# Reading a nanobody interface with an archaeal TIGR04076 family protein

How can a binder grip exposed strands and greasy side chains when acidic residues lie all around them? This site on an archaeal TIGR04076 family protein poses that problem to a nanobody. All structures and binding outcomes here come from computational prediction, not measurement.

Target sequence: MDMAKYKVTIEVIDILGEGNCSMEQKVGDSYSYPEDRGKMCPSSFYVLYPWIMVMLSGGSFTEEGDGSDFMTTGCPDYLHQVVYRISRREVDE

Starting nanobody: DVQLQASGGGSVQAGGSLRLSCVASQNLSRNWVLGWYRQVPGSQRERVALIFKDRLYYAGSVEGRFTISRDNAKNSIYLQMNNLKPEDSAVYYCRADYEGEYWGQGTQVTVSS

Predicted complex (target, then binder):
Amino acid sequence: MDMAKYKVTIEVIDILGEGNCSMEQKVGDSYSYPEDRGKMCPSSFYVLYPWIMVMLSGGSFTEEGDGSDFMTTGCPDYLHQVVYRISRREVDE
Amino acid sequence: DVQLQASGGGSVQAGGSLRLSCVASQNLSRNWVLGWYRQVPGSQRERVALIFKDRLYYAGSVEGRFTISRDNAKNSIYLQMNNLKPEDSAVYYCRADYEGEYWGQGTQVTVSS
Repeated sequence: MDMAKYKVTIEVIDILGEGNCSMEQKVGDSYSYPEDRGKMCPSSFYVLYPWIMVMLSGGSFTEEGDGSDFMTTGCPDYLHQVVYRISRREVDE
Repeated sequence: DVQLQASGGGSVQAGGSLRLSCVASQNLSRNWVLGWYRQVPGSQRERVALIFKDRLYYAGSVEGRFTISRDNAKNSIYLQMNNLKPEDSAVYYCRADYEGEYWGQGTQVTVSS
């Protein structure tokens, strides 16, 4: 019995507020899970990790009509909030 | 793909008002990051206003004068621009981003002194 495998990508699509993120992340930065685990802001990774696990398991996000392979969310720093797009794609072994 | 149609630009005297509209070709759920940007020739496109979930964000140069809003029933995003200044003259673009980044075609705003 084969389970579908997924790769998850996290992209910075906006940074809200004045100045840069303290981890120097920029719009356009992209991270692959699990390959880039140590490269993104730790606070962001902490809050994104449950959603990454949902994506890896083939789960869906139950926002209205949004059972898709995509999600948007933000880091916990409201004053310099980094806005992420989290996406998955199915991969063959 | 999502198509965005921007309108409402024009010429106005300083101190005047304009309302920009952007109609999307499909519903824009809460996952969509929605915004208005502007660009003058020779400069980078700059963020003017943005909706992200329950957050409304404005560039400091327009805060208190511009209001971004959305109407989900009409798949539309608006920018109400009050107390316009010559420095606000630019091409204004709407943006929607979720499964991909999409831009409207732009609408010219010209503010004369």

Numbering is sequential along each chain, not by an antibody scheme. Substitutions are always in the binder, and each round builds on the best design so far.

## CDR3 and its neighbouring loops

Round 1. G100, in CDR3, only grazes target R85. How would G100S change predicted engagement with the target?

Result: It leaves engagement essentially unchanged, and G100 stays. Serine also just brushes R85, apparently adding little.

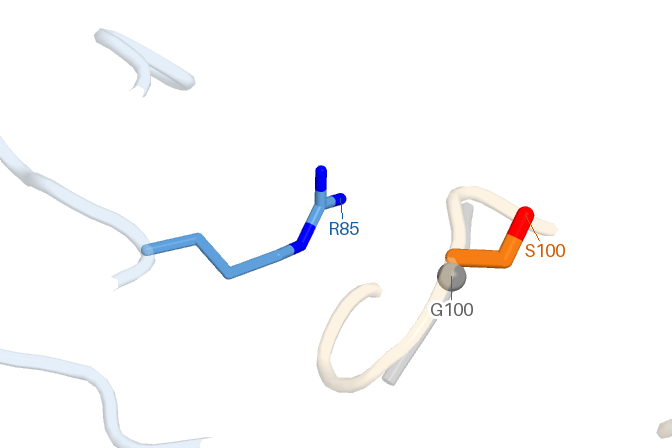
G100S near target R85, with the old side chain gray, the new one orange and target residues blue. Here and below, any dashes link polar atoms that lie close in one sampled model; some don't hold up in repeat predictions, and the text doesn't count them.

Round 2. N31, in CDR1, hydrogen-bonds to target D66 and T72. In CDR2, F52 covers target T72, T73, G74 and V83, while R55 lies against target L16 and bonds to Y78 and Q81. CDR3's E99 rests on target F70. Is complex formation favoured or disfavoured by N31D/F52Y/R55S/E99Y?

Result: Disfavoured in the prediction, so the starting design stands. The pose shifts, D31 loses steady contact and S55 lacks arginine's hydrogen bonds, although both tyrosines find packing. Target D66 may repel D31, but no substitution is isolated.

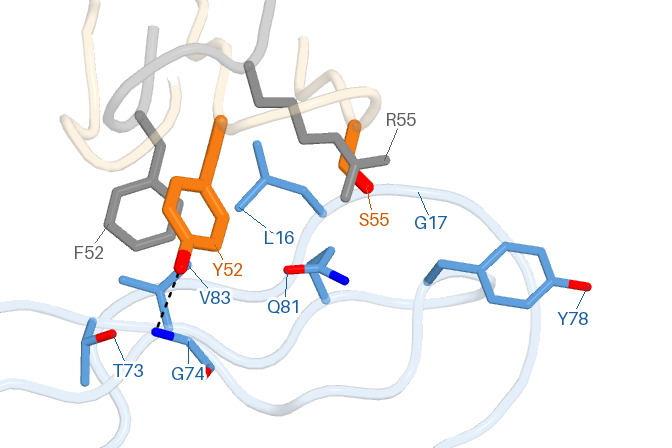
F52Y and R55S with target L16, G74, Y78, Q81 and V83.

Round 3. CDR3's D97 touches target I13 and forms a salt bridge with R85. Would changing it along with three positions just described, in F52Y/R55S/D97Y/E99D, improve predicted binding?

Result: No, a setback, and it is discarded. The variant has no reliable pose, so contacts cannot explain the loss.

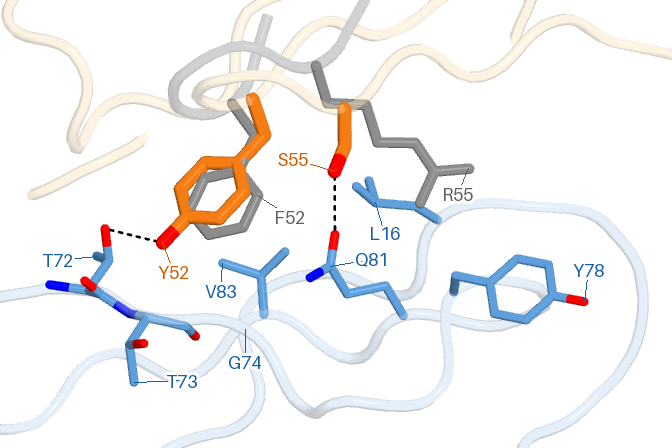
F52Y and R55S with target L16, T72, Y78, Q81 and V83.

Round 4. CDR1's R30 pairs with target E63, and CDR3's R95 with target D14; D97 and E99 meet target R85 and F70. How would R30S/R95P/D97E/E99D change modelled engagement?

Result: It weakens engagement greatly and is dropped. Again the placement is uncertain. Removing two positive charges facing acids, or forcing proline into the backbone, could be responsible.

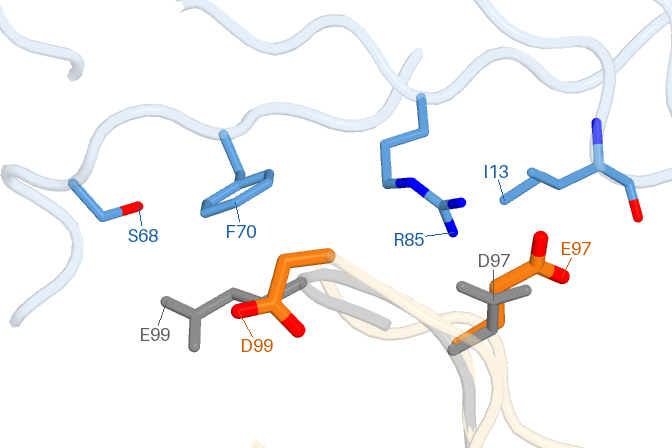
D97E and E99D, overlaid on the earlier design's pose, with target I13, S68, F70 and R85.

Round 5. R55 contacts target L16, Y78 and Q81, while D97 contacts target I13 and R85. Is complex formation favoured or disfavoured by R55N/D97N?

Result: Strongly favoured in the prediction, and both are carried forward. N55 keeps arginine's contacts with a shorter side chain. N97 trades the salt bridge for hydrogen bonds to target D14 and the I13 backbone, while framework R47 loses its D14 salt bridge. A neutral amide plausibly suits D14 better than another acid, though the two substitutions share the credit.

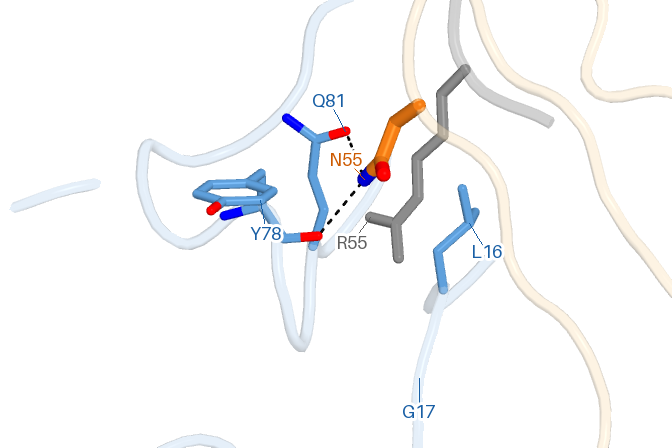
R55N with target L16, G17, Y78 and Q81.

## CDR2 and the strand surface

Round 6. N55 bonds to target Y78 and Q81. CDR3's Y98 lies across target F70, M71, T72 and R85. Would N55G/Y98R improve predicted binding?

Result: No, a lateral change, and it is not kept. G55 has no lasting contact, while R98 retains F70 and pairs with target D66. Gain and loss may cancel.

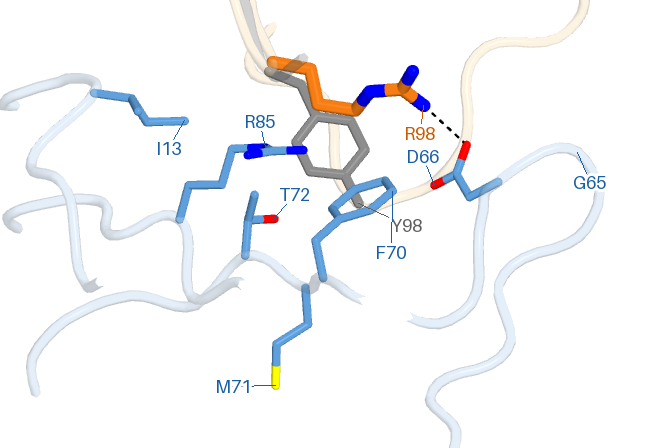
Y98R with target D66, F70, M71, T72 and R85.

Round 7. K53 hydrogen-bonds to the target's T72 backbone, and Y98 to its F70 backbone. How would K53P/Y98M change computed engagement?

Result: It weakens engagement and is set aside. Both bonds vanish, as do those from binder S29 and N31 to target D66. Methionine still covers F70 and T72 but lacks tyrosine's hydroxyl, and proline may strain CDR2; either could matter.

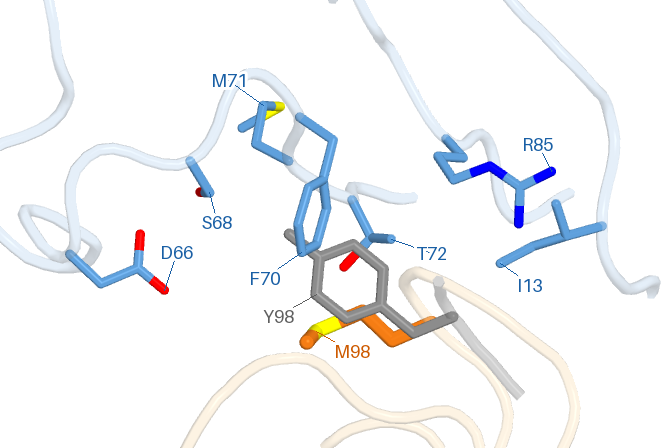
Y98M with target D66, F70, M71, T72 and R85.

Round 8. F52 now nestles among target L16, T72, T73 and V83. Is complex formation favoured or disfavoured by F52N?

Result: Disfavoured in the model, so F52 stays. Asparagine reaches only V83, and binder N55 loses target L16 and Y78. The large ring seems to fill this patch and support its neighbour.

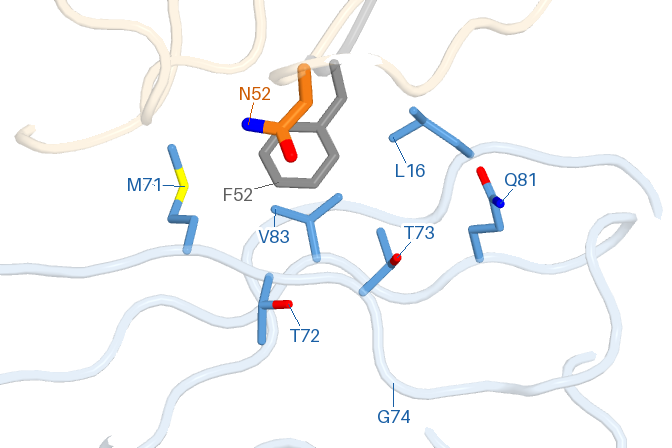
F52N with target L16, T72, T73 and V83.

Round 9. Would F52H, putting a different ring on that same patch, improve predicted binding?

Result: No, a setback, and F52 remains. Histidine keeps target T72, T73 and V83 and adds a hydrogen bond to T72, but misses L16. Binder N55 again loses L16 and Y78. This ring is probably too small or too polar.

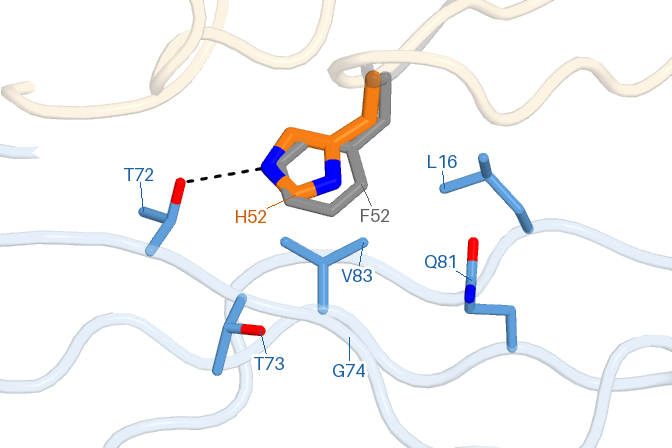
F52H with target L16, T72, T73 and V83.

## The acidic loop and the contacts around it

Round 10. E99 now sits close to target D66. How would E99K change predicted engagement?

Result: It strengthens engagement and is adopted. K99 forms a salt bridge with D66, bonds to target S68 and leans on F70. Turning repulsion into attraction apparently outweighs the loss of binder S29's and N31's bonds to D66.

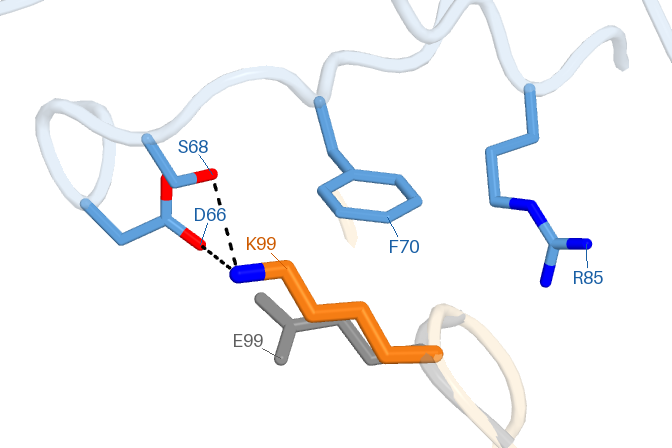
E99K with target D66, S68, F70 and R85.

Round 11. N31 contacts target M71 and T72, Y98 spans target F70 to T72 and R85, K99 pairs with target D66, and G100 skims target R85. Is complex formation favoured or disfavoured by N31R/Y98H/K99R/G100D?

Result: Favoured in the prediction, and all four are kept. R31 stretches along target E64, G65 and D66, pairing with D66 while still bonding to T72. H98 hydrogen-bonds to D66, R99 pairs with target D69, and D100 makes no stable contact. Engaging two loop acids probably helps, but this round cannot divide the credit.

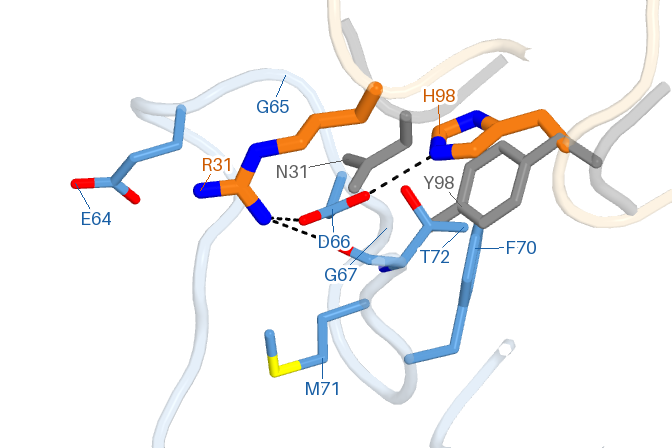
Y98H and N31R with target E64, G65, D66, F70 and T72.

Round 12. N55 holds target L16, Y78 and Q81, while R99 holds target D69, F70 and R85. Would N55K/R99G improve predicted binding?

Result: No, a large setback, and it is discarded. Both new residues scarcely reach the target, and a new salt bridge from binder D100 to target R85 does not compensate. Round 6 tolerated losing N55's contacts, which casts suspicion on R99G, though lysine may also fit poorly.

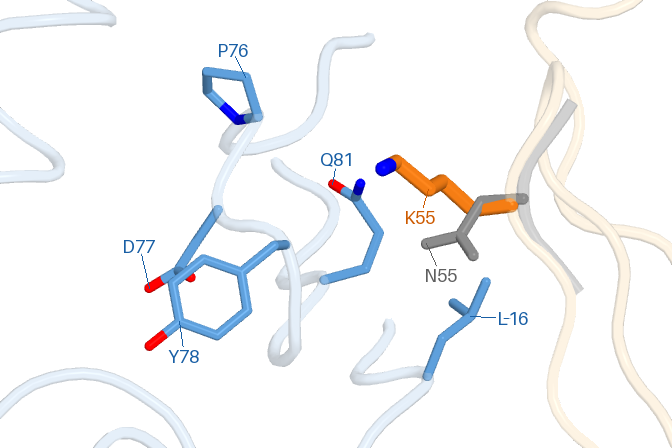
N55K with target L16, P76, D77, Y78 and Q81.

Round 13. R31 lies along target E64 to D66 and bonds to T72. How would R31N change modelled engagement?

Result: It weakens engagement, so R31 stays. Asparagine hydrogen-bonds to D66 but gives up the salt bridge, E64 and G65; binder S29 also loses G65. This lone reversal shows that arginine contributes, probably through both reach and charge.

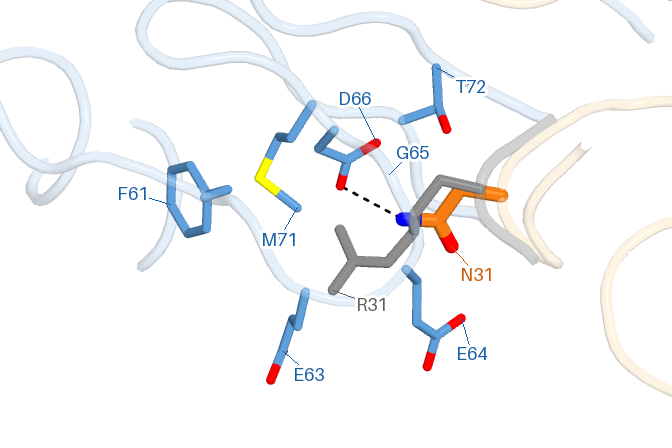
R31N with target E64, G65, D66 and T72.

## Side chains across the binding face

Round 14. F52 still rests on target L16, T72, T73 and V83. Is complex formation favoured or disfavoured by F52Y?

Result: Neither; predicted formation is about the same, and F52 is retained. Tyrosine preserves the packing and adds hydrogen bonds to T72 and T73. These may merely repay the cost of taking its hydroxyl out of water.

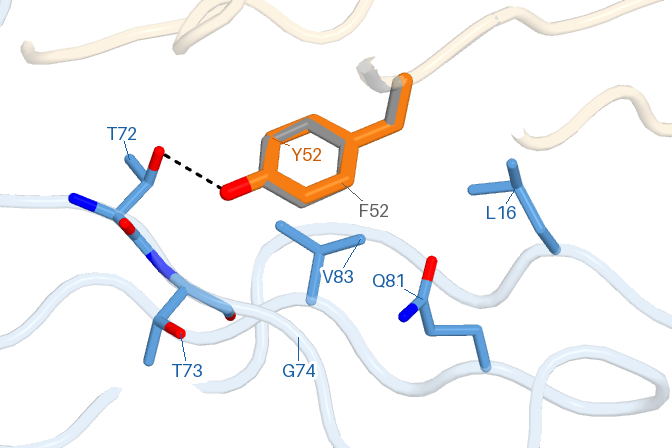
F52Y with target L16, T72, T73 and V83.

Round 15. R31 and H98 both engage target D66. In CDR2, Y57 covers target L16 to E18 and bonds to E18, which binder Y58 grazes. Would R31E/Y57W/Y58F/H98D improve predicted binding?

Result: No, a setback, and it is dropped. E31 and D98 touch target F70 but abandon D66, while W57 and F58 lose E18. Repulsion from the acidic loop is a likely contributor, though it is not tested alone.

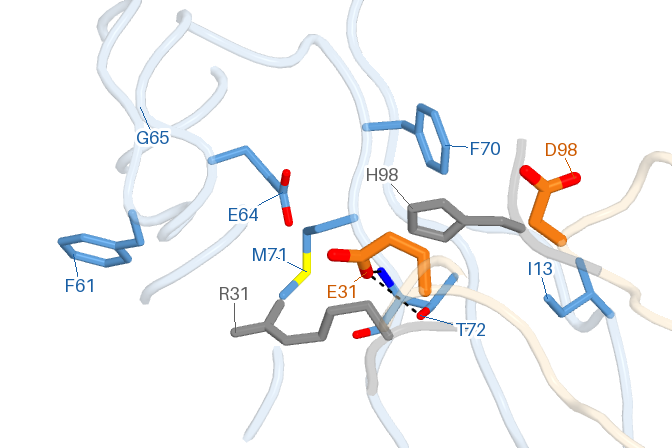
R31E and H98D with target E64, G65, F70, M71 and T72.

Round 16. R99 pairs with target D69, rests on F70 and bonds through its backbone to R85. How would R99K change predicted engagement?

Result: It leaves engagement about level, and R99 stays. Lysine keeps F70 and R85 without the D69 salt bridge, suggesting that this particular pairing is dispensable.

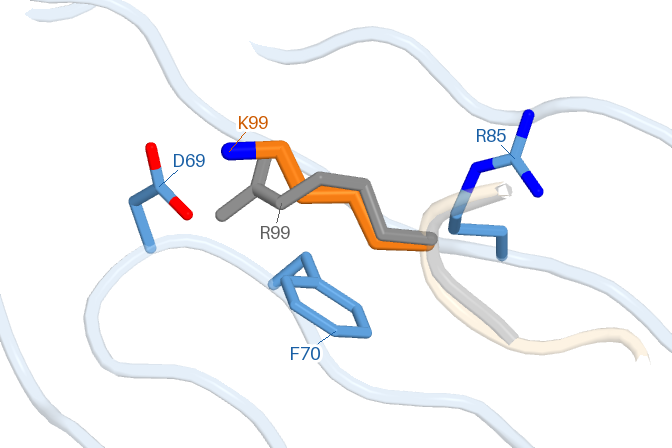
R99K with target D69, F70 and R85.

## What this target wants

The best design overall comes from round 11 and is predicted to bind far better than the start, with a confidently modelled interface. It carries N31R, R55N, D97N, Y98H, E99R and G100D.

Final nanobody: DVQLQASGGGSVQAGGSLRLSCVASQNLSRRWVLGWYRQVPGSQRERVALIFKDNLYYAGSVEGRFTISRDNAKNSIYLQMNNLKPEDSAVYYCRANHRDEYWGQGTQVTVSS

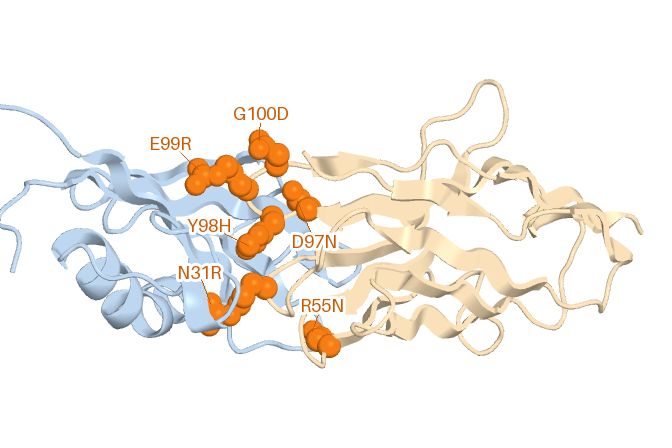
The final complex, with the target pale blue, the binder pale orange and side chains that differ from the start as orange spheres.

The predictions favour long, positive side chains facing the target's acidic loop: arginine at binder position 31, and arginine or lysine at 99. Position 52 needs a large aromatic ring, phenylalanine or tyrosine, over target L16, T72, T73 and V83.

Asparagines at binder positions 55 and 97 are favoured as a pair, bonding to target Y78 and Q81, and I13 and D14, respectively. Binder H98 contacts target D66 and F70, R95 pairs with D14, and Y57 bonds to E18, though none is tested alone.

The predictions argue against acids facing target D66 and smaller polar residues at binder position 52. Variants with proline at 53 or 95, or glycine at 99, also fare worse, though always alongside other substitutions. An added hydrogen bond does not by itself promise better predicted binding, especially when packing is lost.